Our target was a type I site-specific deoxyribonuclease from Cyanophyceae. Its site consisted mostly of beta strands, with hydrophobic side chains and exposed backbone lying among charged residues.

The target's sequence was: MSRLLAIEKTISSFQVLHERLGLSRATDESFFSEWQVSSIEILDDDKSFLDRLRQRYYYYYNAGLLTEGTVLLSIVAPLLERLEFHEPPFFVQSEVPISLEVEEHNEVYRGRIDVLVIRGLVWILTVEAKRSKFAADIALPQCLAYMSAAPRQPSFGMVTNGSDFIFCKLKDKVYDFSDAFSLLSRQNKLYEVATILKKLKTNKFSDN

We started from this 74-residue minibinder: SDEEEDDEAEAALFVALKEAYKAGMSAKDAFAELKARYPRFFEKHPERVNDALQSLELQTGSDMFREMMELLAQ

Computed backbone of the complex, before any changes:
Amino acid sequence: MSRLLAIEKTISSFQVLHERLGLSRATDESFFSEWQVSSIEILDDDKSFLDRLRQRYYYYYNAGLLTEGTVLLSIVAPLLERLEFHEPPFFVQSEVPISLEVEEHNEVYRGRIDVLVIRGLVWILTVEAKRSKFAADIALPQCLAYMSAAPRQPSFGMVTNGSDFIFCKLKDKVYDFSDAFSLLSRQNKLYEVATILKKLKTNKFSDN
Amino acid sequence: SDEEEDDEAEAALFVALKEAYKAGMSAKDAFAELKARYPRFFEKHPERVNDALQSLELQTGSDMFREMMELLAQ
């Protein structure tokens, strides 16, 4: 019987991600051009909503209520809803179980995706959240591991602890990730986050 | 522990479902075989069986898993 391993506990670094799943970081900055938006593509009403969402982050943070589940419910879900990711042709799913078999090592890696946005066979966005106490980037190896199960490439991800947002892209065992977008910045970085999400929403994907 | 045994059964079910898919089994045959192999898990955790089937449909696009979800709902 294969050894059963939890993704969130064992795929804990980019080195482990490479050693166990064969994923490597891109060497070319143009690999993940989708996050490199040159202008904010957000309507004034959307800016008002995003400003309120940033204030909600502080309200919950100051109350000590930003567990992983609260980050998902109070920050991530409203953001996805505002950008119409719950509408056709998309589906948003949660708590999606994943099993990755690594025959070379006789290992089975299991885990659960927090949020998955799909369009047909395309995994538009895999989301992993952490509670506010943890750095958002600790979720990147875990998120990339989940993205490796996607039937179509490229696949995209977003990790967050509620205040920091980092995007990632995976194509054919090669990945890269964005700058961190922090709500602690003077300007509301949710504008950039929302612009990137809109770019990913309209990105051309193969439906085959 | 019971929790650990259930997690092992789920992992084994994932592997067996992938094998059935690769073998080209019909949804009916795969459902009957795997329910017979994991009867306690199917009875105790039908929602986890459904979630695994849904996940594999997402990963493969195969109607086999959707049809198995329909059989599970009966």
């Amino acid at each position: 019987m294969s050894r059963l391993l939890a993704i969130e506990k064992t795929i804990s670094s980019f080195q482990v991600l490479h050693e166990r799943l064969g994923l490597s970081r891109a060497t070319d900055e143009s690999f993940f051009s989708e996050w490199q938006v040159s202008s904010i593509e957000i309507l004034d009403d959307d800016k008002s909503f995003l400003d309120r969402l940033r204030q909600r982050y502080y309200y919950y943070y100051n109350a000590g209520l930003l567990t992983e589940g609260t980050v998902l419910l109070s920050i991530v879900a409203p953001l996805l809803e505002r950008l119409e990711f719950h509408e056709p042709p998309f589906f948003v799913q949660s708590e999606v179980p994943i099993s990755l078999e690594v025959e070379e090592h006789n290992e089975v890696y299991r885990g659960r995706i927090d949020v998955l946005v799909i369009r047909g066979l395309v995994w538009i966005l895999t989301v992993e959240a952490k509670r506010s106490k943890f750095a958002a980037d600790i979720a990147l190896p875990q998120c990339l591991a989940y993205m490796s199960a996607a039937p179509r490439q490229p696949s995209f991800g977003m990790v967050t602890n509620g205040s920091d947002f980092i995007f990632c892209k995976l194509k054919d065992k090669v990945y890269d990730f964005s700058d961190a977008f922090s709500l602690l910045s003077r300007q509301n970085k949710l504008y950039e986050v929302a612009t990137i999400l809109k770019k990913l929403k309209t990105n051309k994907f193969s439906d085959n | 522990s019971d929790e650990e045994e259930d997690d092992e059964a789920e992992a084994a079910l994932f592997v067996a479902l992938k094998e059935a898919y690769k073998a080209g089994m019909s949804a009916k045959d795969a459902f009957a075989e795997l329910k017979a192999r994991y009867p306690r898990f199917f009875e105790k955790h039908p929602e986890r069986v459904n979630d695994a089937l849904q996940s594999l449909e997402l990963q493969t696009g195969s109607d086999m898993f959707r049809e198995m979800m329909e059989l599970l709902a009966q």

Every structure was computed, and every effect on binding was judged from a prediction model's assessment of the interface, without any measurement.

Two binder helices faced the site. On helix 1, D7 and E10 paired with target R110, and K18 with target E101. On helix 4, D51 and S55 met target P97, while L58 and Q59 reached target W123. Each mutant was built on the best design so far, the incumbent, and compared with it. Mutations were always in the binder.

We began with F14->T, in helix 1, where the phenylalanine lay against target P97 and S99. Predicted affinity decreased sharply. The binder could no longer be placed reliably, probably because threonine was too small to cover the strand as the ring had.

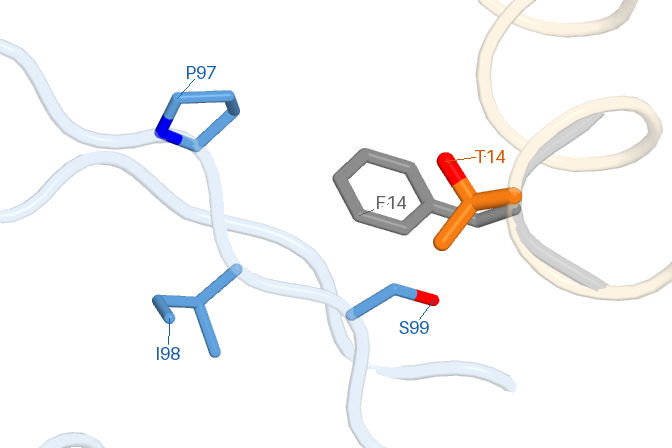
Binder F14->T beside target P97, I98 and S99, with the old side chain gray, the new one orange and target residues blue. In every panel, a dashed line is a polar contact in that particular model; the discussion ignores those that don't recur across predictions.

Next came E8->Y, K18->N and A52->I. E8 and A52 only grazed target L4 and P97, respectively, whereas K18 formed a salt bridge with target E101 and a hydrogen bond to the S99 backbone. The modelled interface deteriorated badly, leaving no dependable arrangement. Losing lysine's charge and reach was one plausible cause.

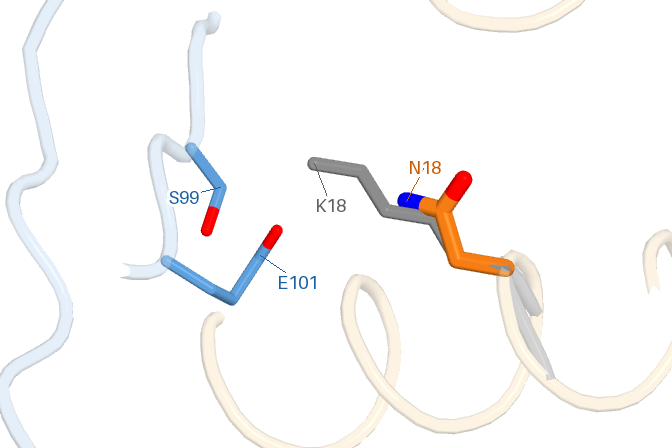
Binder K18->N with target S99 and E101.

D7->Y replaced the helix 1 aspartate that formed a salt bridge with target R110. This mutant was predicted to bind far more tightly and became the incumbent. Tyrosine rested on target L4, while binder E10 gained packing against target L4 and R110, and binder A11 against target S2. Binder F14 left target P97, and binder K18 lost its hydrogen bond and packing. Better hydrophobic coverage of L4 may have outweighed those losses.

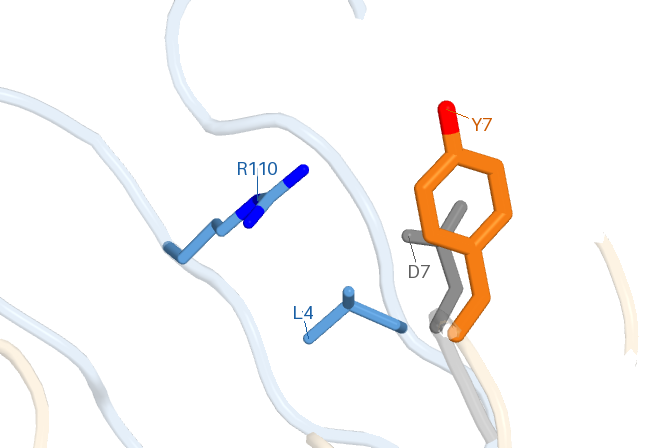
Binder D7->Y near target L4 and R110.

On that background came A11->L, D51->W and S55->L. A11 nestled among target S2, L4 and V108; D51 touched target P97 and paired with R112; S55 contacted target I98 and hydrogen-bonded to the S99 backbone. The mutant was far inferior by the score, with no convincing binding mode. Larger side chains probably crowded the interface while removing polar bonds.

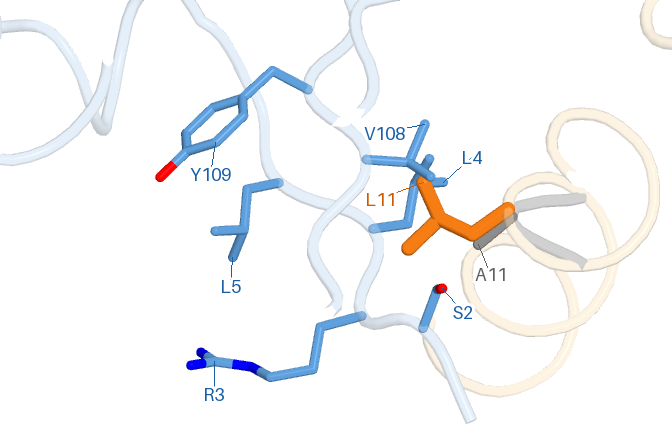
Binder A11->L amid target S2, L4 and V108.

K28->R changed a helix 2 lysine with no lasting target contact. Predicted affinity was essentially unchanged, and the incumbent stayed. Arginine found no steady partner either, as might be expected away from the interface.

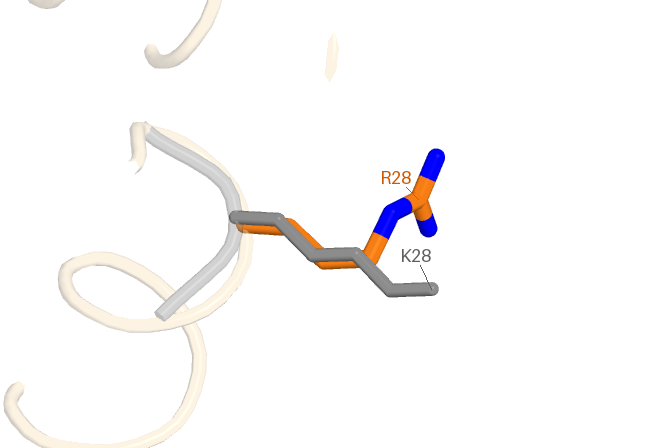
Binder K28->R, with no target residue close enough to draw.

Another mutant combined Y7->L, S55->Y and Q59->F. Y7 lay on target L4, while S55 and Q59 both hydrogen-bonded to the target's S99 backbone and touched its I98 and A149, respectively. Predicted affinity decreased greatly, and the binder's position became uncertain. Aromatic rings seemed unlikely to preserve those close backbone bonds.

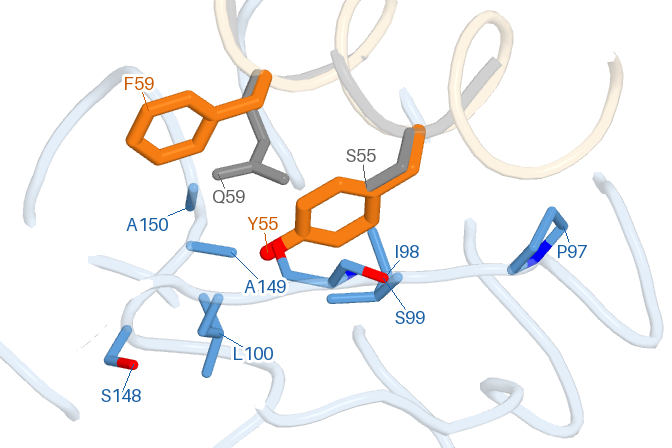
Binder S55->Y and Q59->F by target I98, S99 and A149.

A11->W, D51->I and S55->F altered the alanine beside target L4, the aspartate paired with target R112 and the serine bonded to target S99. The modelled interface deteriorated severely. No trustworthy complex emerged; tryptophan may not have fitted the alanine's space, and neither helix 4 replacement offered a polar group.

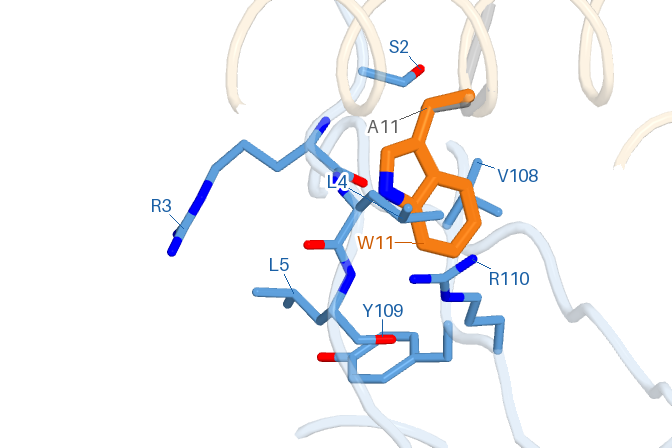
Binder A11->W among target S2, L4, V108 and R110.

Then came Y7->I, E8->R and T60->S. Y7 contacted target L4, E8 contacted target M1, and T60, on helix 4, brushed target L121. The mutant was superior by the score, and all three mutations were carried forward. Isoleucine kept the L4 contact, arginine had no steady partner, and serine still skimmed L121. These contacts did not explain the gain.

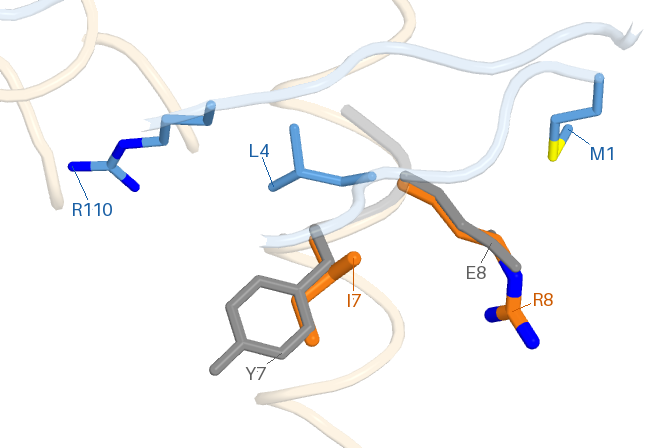
Binder Y7->I and E8->R with target M1, L4 and R110.

D51->S, Q54->I and S55->D all fell on helix 4, where D51 paired with target R112, Q54 leaned on target P97 and S55 bonded to target S99. This mutant was predicted to bind much more weakly and had no reliable placement. Removing a salt bridge and pressing a carboxylate against the strand could each have hurt.

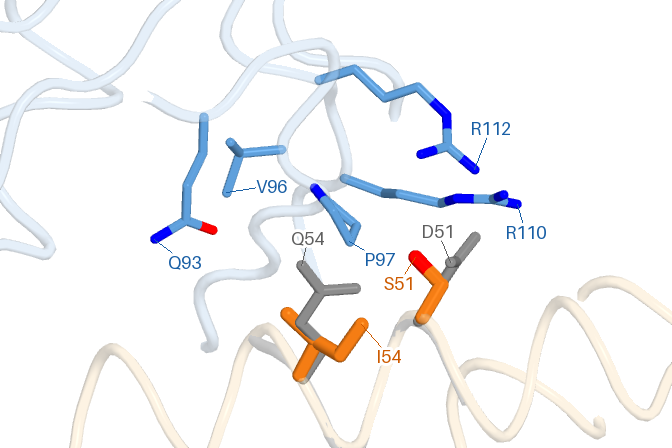
Binder Q54->I and D51->S near target Q93, P97 and R112.

With I7->L, V15->R and Q59->I, the original residues touched target L4, E101 and A149, respectively, and Q59 also bonded to the target's S99 backbone. Predicted affinity decreased steeply. The model settled on no clear pose, perhaps because isoleucine lacked glutamine's hydrogen-bonding group or arginine was too bulky.

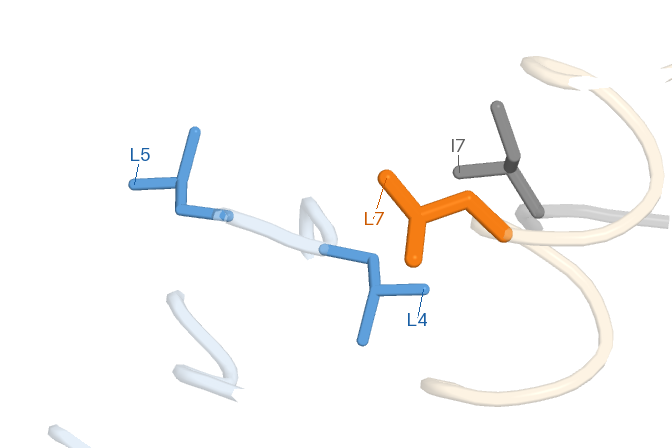
Binder I7->L beside target L4 and L5.

V15->Y, on its own, replaced the helix 1 valine resting against target E101. The modelled interface deteriorated drastically, and no contacts could be assigned with confidence. The ring probably needed more room than this position offered.

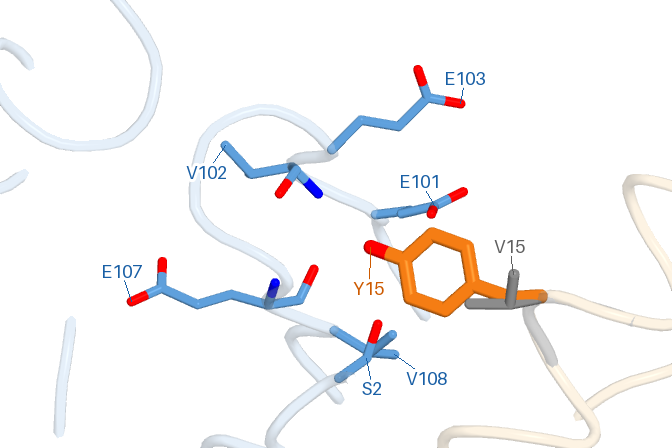
Binder V15->Y with target S2, E101 and V108.

A11->M, V15->K and D51->M followed. A11 sat against target S2, L4 and V108, V15 against target E101, and D51 against target P97 and R112. By the score, this mutant was greatly inferior. Its docking was unresolved, plausibly through crowding along helix 1 or loss of the R112 salt bridge.

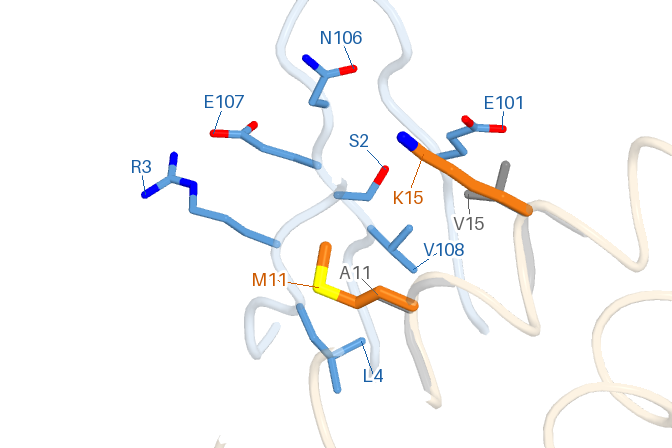
Binder A11->M and V15->K by target L4, E101 and V108.

The next mutant carried F14->W, V15->K and S60->T. F14 now covered target S99, L100 and V108, V15 met target E101, and S60 grazed target L121. It was predicted to bind far more weakly. Lysine nevertheless formed a salt bridge with target E101 and hydrogen bonds to target S2 and N106, while tryptophan lost L100 and threonine had no steady contact. The added polar bonds may not have compensated for a poorer fit.

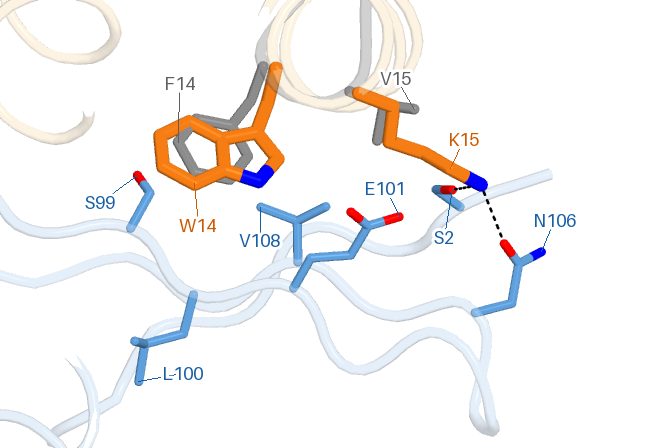
Binder F14->W and V15->K with target S2, S99, L100, E101 and N106.

In R8->E, V15->R and L56->G, only the valine had a steady partner, target E101. Predicted affinity decreased heavily, with no credible pose. Arginine may have crowded the site, and glycine may have destabilized helix 4.

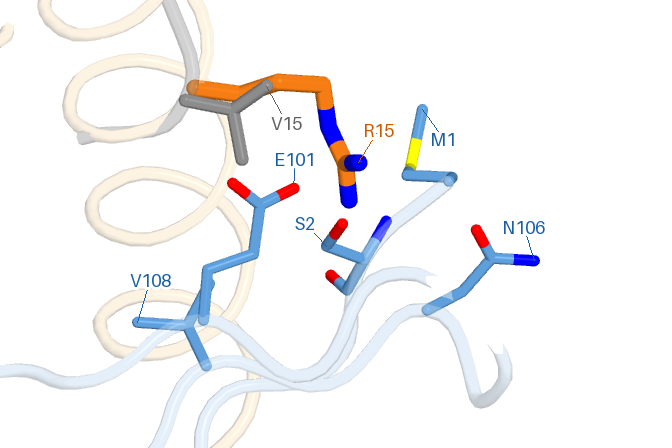
Binder V15->R near target S2, E101 and N106.

I7->V, D51->N and G61->K changed the isoleucine on target L4, the aspartate paired with target R112 and a loop glycine brushing target L121. The modelled interface deteriorated greatly and lost its defined arrangement. Asparagine kept roughly aspartate's shape without its charge, hinting that the salt bridge mattered, although the other mutations could have contributed.

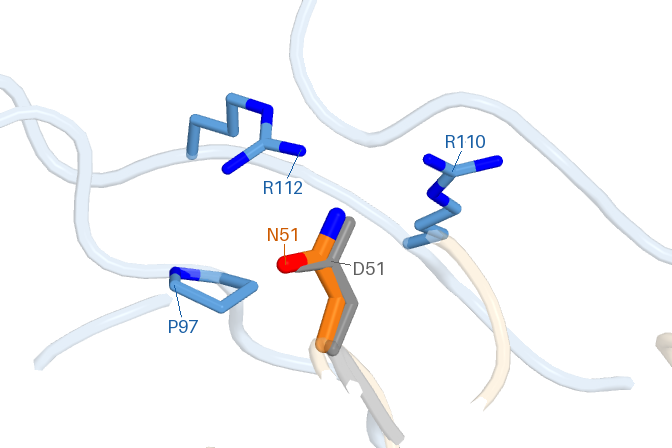
Binder D51->N beside target P97, R110 and R112.

We then had E10->F, L58->Y and S60->N. E10 touched target L4 and paired with R110; L58 lightly contacted a patch including target L116, I118 and W123; S60 skimmed target L121. The mutant was far inferior by the score. Phenylalanine kept the packing without the salt bridge, and binder A11 lost target L4. Tyrosine hydrogen-bonded to target Q93 and lay against V96 and L116, while asparagine still skimmed L121. The lost charge pair may have outweighed tyrosine's gains.

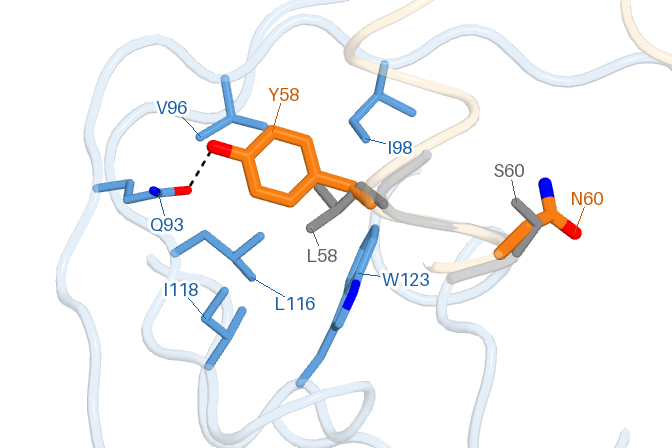
Binder L58->Y and S60->N with target Q93, V96, L116 and W123.

I7->D, R8->E and K28->R came together. I7 rested on target L4, while neither R8 nor K28 had a lasting partner. Predicted affinity increased, making this the incumbent. Aspartate still touched L4, glutamate just reached target S2, and arginine remained without a steady contact. A more acidic helix 1 may have suited nearby target R110, but no new salt bridge supported that idea.

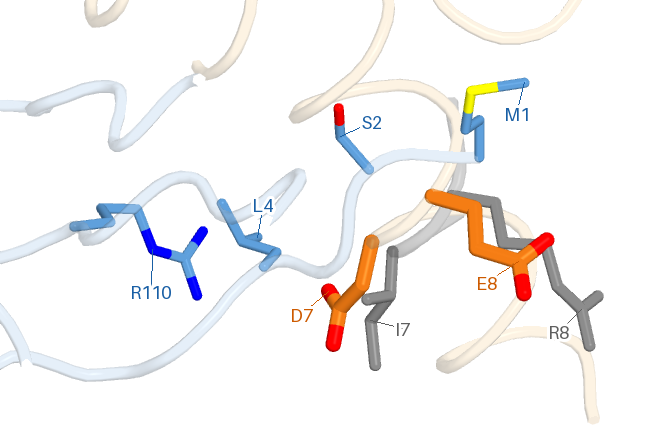
Binder I7->D and R8->E near target S2, L4 and R110.

V15->I, N50->L and E57->A changed the valine against target E101 and two helix 4 residues without steady contacts. This mutant was predicted to bind more weakly and was set aside. Isoleucine kept E101 and added target V108, so the contacts offered no clear explanation.

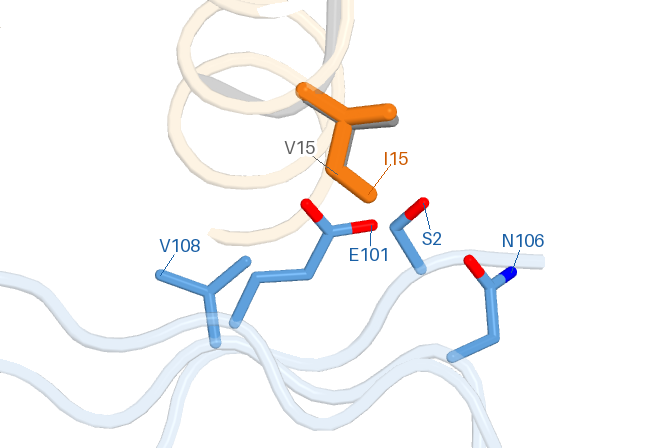
Binder V15->I beside target E101 and V108.

The best design overall was therefore the incumbent produced by I7->D, R8->E and K28->R: SDEEEDDEAEAALFVALKEAYKAGMSARDAFAELKARYPRFFEKHPERVNDALQSLELQSGSDMFREMMELLAQ

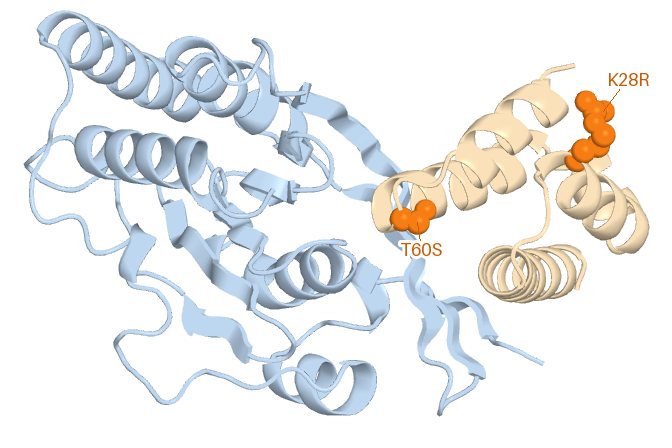
The whole final complex, with the target pale blue, the binder pale orange and side chains that differ from the start as orange spheres.

It was predicted to bind far more tightly than the start, with a confidently modelled interface. Yet positions 7 and 8 had reverted, leaving only K28->R and T60->S. Their direct contacts did not explain the gain, and K28->R alone had been neutral on an earlier background.

So what did this target want from a binder? On helix 1, the predictions favored acidic E10 against target R110, small A11 beside target L4, the F14 ring across the target strand at S99 and L100, and compact V15 and basic K18 at target E101. Binder position 7 was more accommodating, with aspartate, tyrosine and isoleucine each appearing in an incumbent. On helix 4, they favored acidic D51 for target R112, polar S55 and Q59 for the target's S99 backbone, and hydrophobic L58 against target L116 and W123.

The clearest things to avoid were threonine at binder position 14 and tyrosine at 15, each tested alone. With less certainty, since the mutations came in groups, the predictions also favored keeping position 11 small and never trading the salt bridges at 10 and 51, or the backbone hydrogen bonds from 55 and 59, for hydrophobic bulk.